# Shaping a nanobody against PTPN20

Our target is human tyrosine-protein phosphatase non-receptor type 20, or PTPN20.

Target sequence: IMQEFMALELKNLPGEFNSGNQPSNREKNRYRDILPYDSTRVPLGKSKDYINASYIRIVNCGEEYFYIATQGPLLSTIDDFWQMVLENNSNVIAMITREIEGGIIKCYHYWPISLKKPLELKHFRVFLENYQILQYFIIRMFQVVEKSTGTSHSVKQLQFTKWPDHGTPASADSFIKYIRYARKSHLTGPMVVHCSAGIGRTGVFLCVDVVFCAIVKNCSFNIMDIVAQMREQRSGMVQTKEQYHFCYDIVLEV

Starting nanobody, numbered sequentially along the chain: QVQLVETGGGLVQPGGSLRLSCTASGFTFSSYRMNWVRQAPGKGLEWLSGISSSGGSTDYEDSVKGRFTISRDNAKNTLYLQMNSLQPDDTAVYFCAKEGSWTLDSYPDYFDSWGQGTQVTVSS

Predicted starting complex, target first:
């Protein structure tokens, strides 16, 4: 396991970060050093505007699994985030962070606070239609309305609330149930998955989701290959050796 | 057919106590983890507490820890919630919820059954 992670870390991947490094886009990045590749970044609208987000396509046993891996939205990028969700017809957002962890802001509260008042954005209105606070995660049902057309889209957000401030969860069971529920909830478009930076916990989610899908279909899988595929499409996916080991730990519990 | 029937709700003053009961039928009660959830007026569902199939392990949401006690009697197919030090914010409909069975190729809702609920009102 450790040798696999070190081999992934030593691999030089070709790719450019020109869009994320443009001066006009630097304020749109939560972390200056965590950027999408130009070739796989998610464009916004016809002008292909910038958001810190990457398309991820993982192939295993002839099946393709499609995701958007992204950072936790900033106050200044909330409109862009919802535009991305709508334009890609995504119906699931997996959020693998609390808004504040250890006194540090990890993600802005980009959704409406209450059932009473929608979130008013420049081009969109987001309604919280229902929520359920569960032991390990929160389910939020949104209706997102584009103001100019009146077109609406249903989005389910699943916020995992039990990732510890340091390391990985001691019990894999809660995270397994979270991932399976997210997969069950998926209907359209790529799953949008984010944590704070969109590479660590997000990478674990994507890896484990693919592995569980393979197990259900009695297909083979290779965690190193899955992580290698992700890293070709967003730099640094599965950020630490502890997170990489956790991918194996979760699979062994199944 | 799975049935869960909650009783024991009512009107109580702040600081008061209530004991809720949930009678289960249509499944092997002793084989499943059971939960209490609530829904306050104009709010979403909130998980409060869970108890293992044997009753040996319990968990609580932080805001009710120390005030609420979950228990079960597997011989009577009954789940209980003892609620002490009730506050106006505890006003809600309280539901008994059966946790779903998990397999990798079965993707249940988090709770696969619950009752119609019992109203708890805390006011002076």
């Amino acid at each position: 396991i450790m040798q696999e992670f070190m081999a992934l870390e030593l691999k030089n991947l070709p790719g450019e970060f020109n869009s994320g490094n443009q001066p006009s886009n630097r304020e749109k990045n939560r972390y200056r050093d965590i950027l999408p590749y130009d070739s796989t970044r998610v464009p916004l609208g016809k002008s292909k505007d910038y958001i810190n987000a990457s398309y991820i396509r993982i192939v295993n046993c002839g099946e393709e699994y499609f995701y958007i891996a992204t950072q936790g939205p900033l106050l200044s990028t909330i409109d862009d985030f919802w535009q991305m969700v709508l334009e890609n017809n995504s119906n699931v957002i997996a959020m693998i962070t609390r808004e504040i962890e250890g006194g540090i802001i990890k993600c802005y509260h980009y959704w409406p606070i209450s059932l009473k008042k929608p979130l008013e954005l420049k081009h969109f209105r987001v309604f919280l239609e229902n929520y359920q606070i569960l032991q390990y995660f929160i389910i939020r049902m949104f209706q997102v309305v584009e103001k100019s057309t009146g077109t609406s889209h249903s989005v389910k957000q699943l916020q995992f609330t039990k990732w510890p401030d340091h390391g990985t969860p001691a019990s894999a069971d809660s995270f397994i149930k979270y991932i399976r529920y997210a997969r069950k909830s998926h209907l359209t478009g790529p799953m949008v998955v984010h944590c704070s930076a969109g590479i660590g916990r997000t990478g674990v989610f994507l890896c484990v989701d693919v592995v569980f899908c393979a197990i259900v279909k009695n297909c083979s899988f290779n965690i190193m290959d899955i992580v290698a595929q992700m890293r070709e499409q967003r730099s640094g996916m599965v950020q630490t050796k502890e997170q990489y080991h956790f991918c194996y730990d979760i699979v062994l519990e199944v | 057919q799975v049935q869960l029937v909650e009783t024991g709700g009512g009107l109580v003053q702040p600081g008061g106590s209530l004991r809720l009961s949930c009678t289960a039928s249509g499944f092997t009660f002793s084989s499943y983890r059971m939960n209490w959830v609530r829904q306050a007026p104009g709010k979403g569902l909130e998980w409060l507490s869970g108890i293992s199939s044997s009753g040996g392990s319990t968990d609580y949401e932080d805001s009710v820890k120390g005030r609420f006690t979950i228990s079960r009697d597997n011989a009577k197919n009954t789940l209980y919630l003892q609620m002490n030090s009730l506050q106006p914010d505890d006003t809600a409909v309280y539901f008994c919820a059966k946790e779903g069975s998990w397999t990798l190729d079965s993707y249940p809702d988090y709770f696969d059954s619950w009752g119609q609920g019992t109203q708890v009102t805390v006011s002076s």

Every structure and outcome here is a computed prediction, and none has been confirmed by experiment.

## The framework edge and outlying positions

In round one, the binder's framework takes two mutations, Lys43 to Glu and Pro88 to Ser, and the pair is predicted to be tolerated. Lys43 only grazes the target's Leu115 and Tyr131, whereas Glu43 hydrogen-bonds to that tyrosine. Position 88 makes no lasting contact. Some backbone hydrogen bonds from the binder's CDR3 loop disappear, perhaps offsetting the gain. The starting design remains our template, the best design so far.

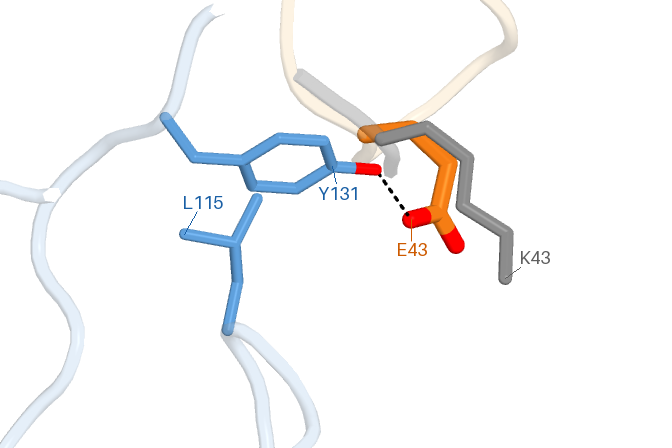
Lys43 to Glu beside the target's Leu115 and Tyr131, with the old side chain gray, the new one orange and target residues blue. Here and below, any dashes link polar atoms that lie close in one sampled model; a bond that most other predictions lack is treated as absent in the text.

Round two tries Val5 to Gln in the framework and Ser101 to Arg in CDR3. Predicted affinity hardly moves. Neither position holds on to the target before or after, so the added charge finds no partner there. We keep the template.

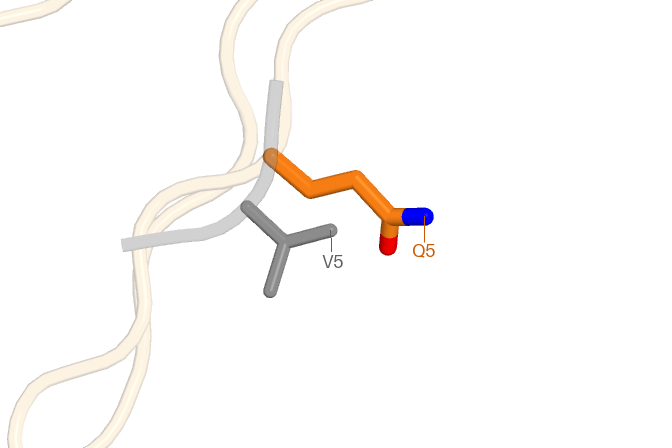
Val5 to Gln, with no target residue near enough to draw.

## CDR3 against the target's helices and strands

Round three makes a single mutation, Tyr110 to Glu, which is predicted to be tolerated. The tyrosine lies against the target's Leu134 and Phe137. Glutamate gives up Phe137 but still reaches Leu134, plausibly through the nonpolar stem of its side chain. The template keeps its tyrosine.

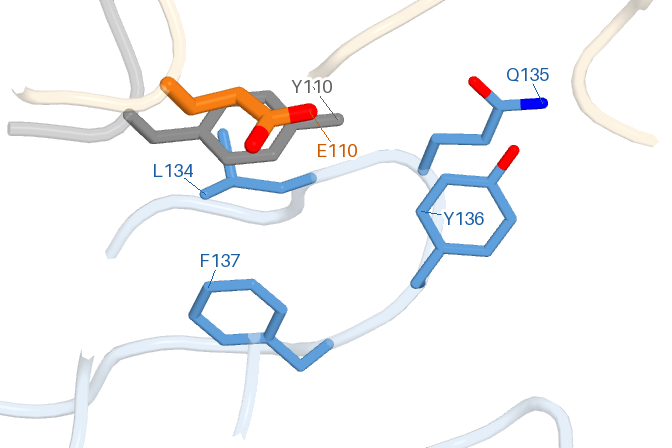
Tyr110 to Glu, with the target's Leu134, Gln135, Tyr136 and Phe137.

In round four, Asp105 to Tyr and Tyr107 to Leu leave predicted affinity about where it was. Either residue at 105 rests on the target's Val216. Leu107 lets go of the target's Arg183, but retains the packing against Arg180 and Lys184 and the backbone hydrogen bond to Lys184. Arginine and lysine have long hydrocarbon stems, so leucine is a reasonable neighbor despite their charges. Neither mutation is adopted here.

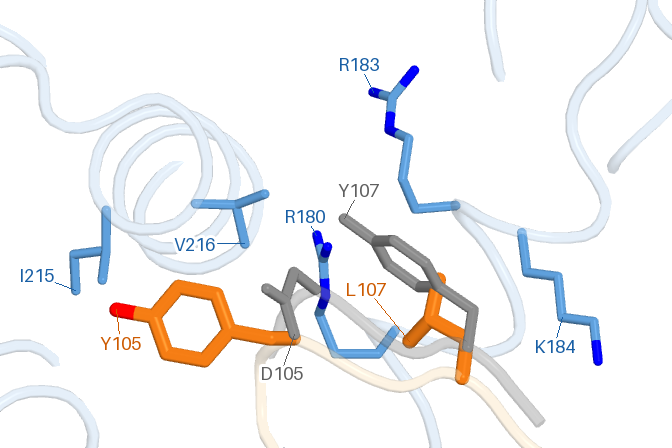
Tyr107 to Leu and Asp105 to Tyr, near the target's Arg180, Arg183, Lys184 and Val216.

Round five combines Val5 to Gln, Lys43 to Glu and Tyr107 to Leu, and predicted affinity increases. Glu43 again hydrogen-bonds to the target's Tyr131, Leu107 lies along the target's Arg180 and Lys184, and Gln5 stays out of the interface. Each mutation has already appeared in a neutral pair, so we can credit only the combination. All three enter the template.

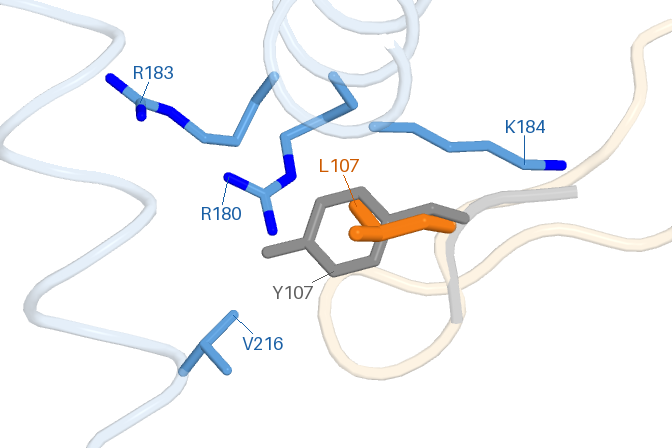
Tyr107 to Leu among the target's Arg180, Arg183, Lys184 and Val216.

Round six brings Gln87 to Lys and Leu104 to Phe, which together are predicted to destabilize the complex. Framework position 87 has no stable target contact. Leu104 sits on a hydrophobic patch formed by the target's Phe212, Ile215 and Val254, while also packing against Arg180 and making a backbone hydrogen bond to it. Phenylalanine keeps the patch and adds Val216, but loses Arg180, and the binder's Trp102 leaves the target's Ile176. The larger ring may shift the loop in this setting, though its effect is not isolated. We drop both mutations.

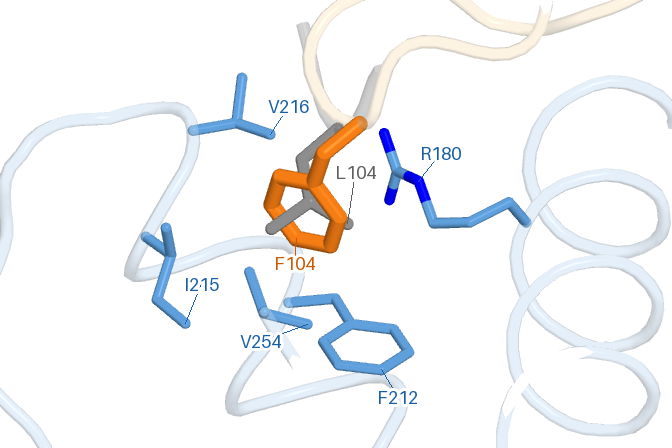
Leu104 to Phe, with the target's Arg180, Phe212, Ile215, Val216 and Val254.

Round seven changes only Tyr110 to Ser, and this is predicted to be severely damaging. Serine holds neither Leu134 nor Phe137 on the target. The disturbance spreads: the binder's Glu99 loses its salt bridge to the target's Lys177, and the binder's Leu104 slips off the target's Phe212 and Ile215. Recall that glutamate was tolerated here, albeit on an earlier template. That suggests reaching Leu134 matters more than being aromatic. Tyr110 stays.

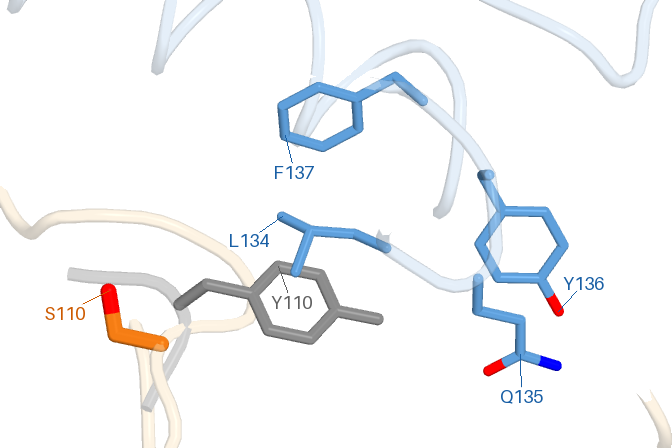
Tyr110 to Ser, alongside the target's Leu134 through Phe137.

## The framework and CDR3 position 107

Round eight tests Ala75 to Val, with essentially no change in predicted affinity. Neither side chain at this framework site engages the target. Elsewhere, the binder's Trp102 trades the target's Ile176 for Tyr181, and the binder's Asp109 loses its salt bridge to the target's Lys184, at no evident net cost. The template stands.

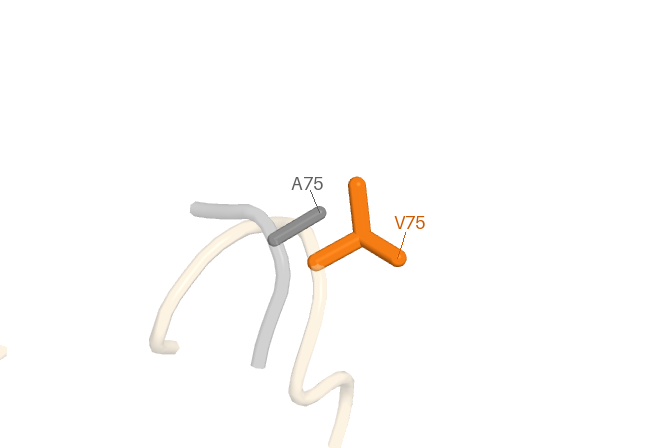
Ala75 to Val, with no target residue within drawing range.

Round nine takes Leu45 to Arg, Ala75 to Val and Leu107 back to Tyr. This set is predicted to be advantageous. Framework position 45 pairs backbone to backbone with the target's strand at Tyr131 and Ile133. Such bonds need no particular side chain, and arginine preserves them, though packing against Gln132 goes. Tyr107 now leans on the target's Lys177 and Tyr181 instead of Arg180 and Lys184, and the binder's Asp109 loses its salt bridge. These contacts do not readily explain the gain. All three mutations carry forward.

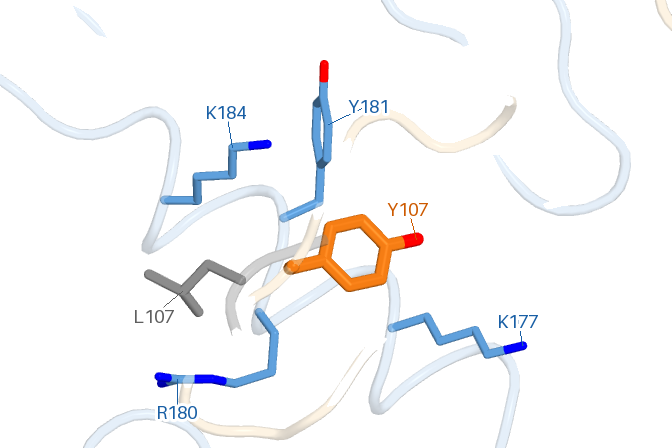
Leu107 to Tyr, with the target's Lys177, Arg180, Tyr181 and Lys184.

With Asn35 to Ser and Tyr107 to Leu in round ten, predicted affinity decreases. Leu107 returns to the target's Arg180 and Lys184, while position 35, in CDR1, has no persistent contact either way. Yet the binder's Arg33 and Asp59 lose contacts with the target's Gln135, and its Glu99 loses the salt bridge to the target's Lys177. Since Leu107 is acceptable in other rounds, Asn35 may support these residues indirectly, but that is an inference. We keep the template.

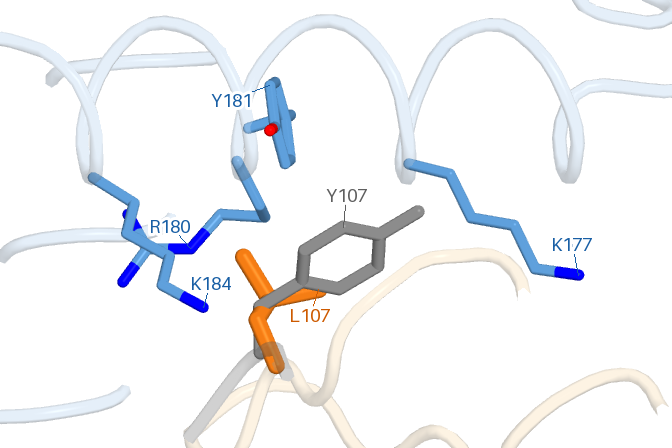
Tyr107 to Leu, facing the target's Lys177, Arg180, Tyr181 and Lys184.

Round eleven pairs Asn84 to Asp with Tyr107 to Ile, and the result is predicted to be tolerated. Framework position 84 remains off the interface. Isoleucine behaves like leucine, exchanging the target's Lys177 and Tyr181 for Arg180 and Lys184, with a backbone hydrogen bond to the latter. Position 107 seems to accept several bulky side chains. Nothing carries forward.

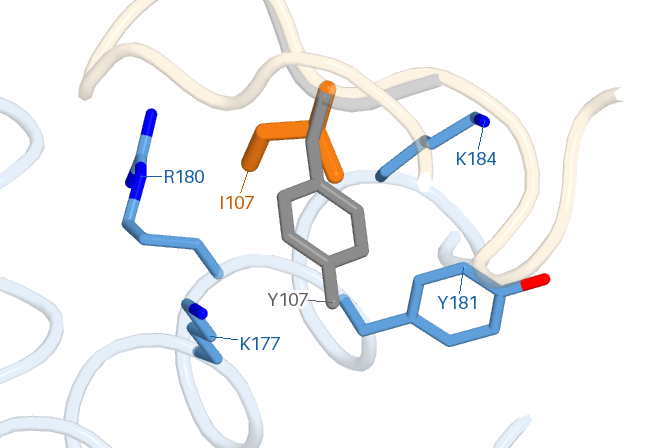
Tyr107 to Ile, next to the target's Lys177, Arg180, Tyr181 and Lys184.

## CDR3 at the hydrophobic patch

Round twelve mutates Leu104 to Ser, which is predicted to be damaging. The small polar residue gives up the target's Arg180, Phe212 and Val254, making a backbone hydrogen bond to Lys184 instead. The loop finds other backbone bonds too, but the binder's Arg33 ends up near the target's Lys177, positive against positive. New polar contacts apparently cannot replace the hydrophobic packing, and Leu104 stays.

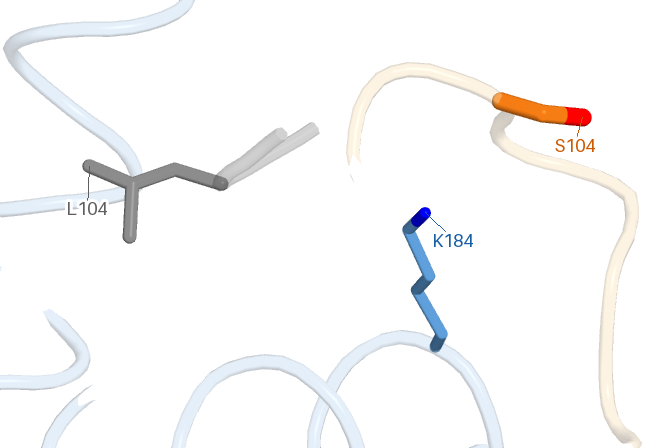
Leu104 to Ser near the target's Lys184, with the old binder laid onto the new pose.

Round thirteen introduces Leu104 to Phe, Asp105 to Glu and Tyr107 to Leu. Predicted affinity holds roughly level. Phe104 covers the target's hydrophobic patch and, unlike in round six, still packs against Arg180, although the backbone bond is again missing. Glu105 makes no lasting contact, and Leu107 takes its familiar place on the target's Arg180 and Lys184. The effect of phenylalanine therefore seems to depend on its surroundings. The template is unchanged.

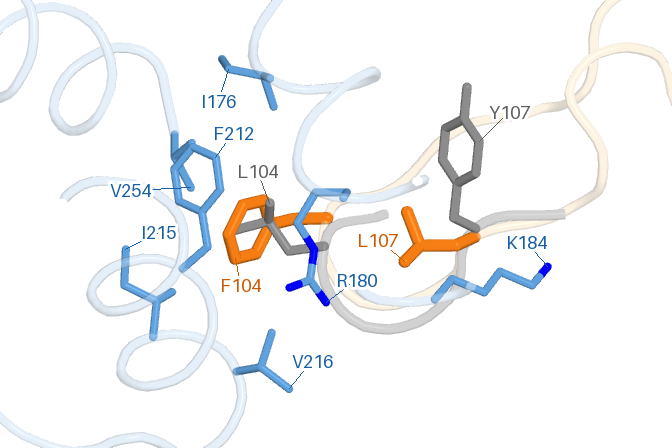
Leu104 to Phe and Tyr107 to Leu, with target residues including Arg180, Lys184, Phe212 and Ile215.

In round fourteen, Gln82 to Leu, Asp105 to Trp and Tyr107 to Leu are together predicted to stabilize the complex. Framework position 82 does not engage the target. Where Asp105 merely brushes the target's Val216, the broad tryptophan ring covers both Ile215 and Val216. Leu107 contacts the target's Arg180, Tyr181 and Lys184. The binder's Pro108 and Tyr110 gain backbone hydrogen bonds to that same Tyr181, and Tyr110 also packs against it. Wider hydrophobic coverage and a better-seated loop are plausible reasons, though no single mutation can take the credit. All three are kept.

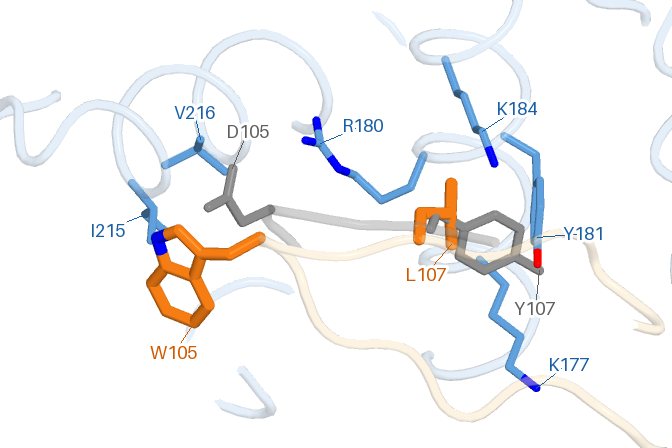
Tyr107 to Leu and Asp105 to Trp, with target residues including Arg180, Tyr181, Lys184, Ile215 and Val216.

## The whole interface

That template is our best design overall, with a confidently modelled interface and predicted affinity far above the start. It carries Val5 to Gln, Lys43 to Glu, Leu45 to Arg, Ala75 to Val, Gln82 to Leu, Asp105 to Trp and Tyr107 to Leu.

Final sequence: QVQLQETGGGLVQPGGSLRLSCTASGFTFSSYRMNWVRQAPGEGREWLSGISSSGGSTDYEDSVKGRFTISRDNVKNTLYLLMNSLQPDDTAVYFCAKEGSWTLWSLPDYFDSWGQGTQVTVSS

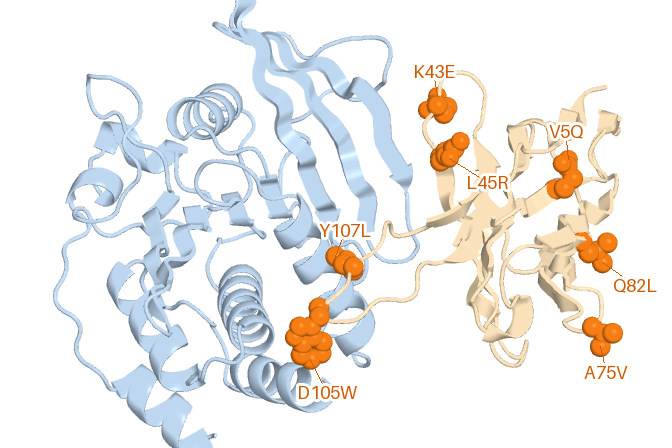
The final complex, with the target pale blue, the binder pale orange and side chains that differ from the start as orange spheres.

So what does this target want? The predictions favor a framework that pairs with the target's strand at Tyr131 and Ile133 through the backbone of binder positions 45 and 47. Beside it, the binder's Glu43 and Arg33 offer hydrogen bonds to the target's Tyr131 and Gln135, respectively.

In CDR3, they favor leucine at 104 on the hydrophobic patch and, in the combination tried, tryptophan at 105. Position 107 suits a bulky, largely nonpolar side chain along the target's helix, and 110 needs enough length to reach the target's Leu134, as tyrosine has. Acidic residues at 99 and 109 complement the target's Lys177 and Lys184, though the latter bridge appears dispensable.

The predictions argue against a small polar residue such as serine at binder position 104, and especially at 110. They also suggest caution with phenylalanine at 104 and with replacing the binder's Asn35, although neither change was tested alone.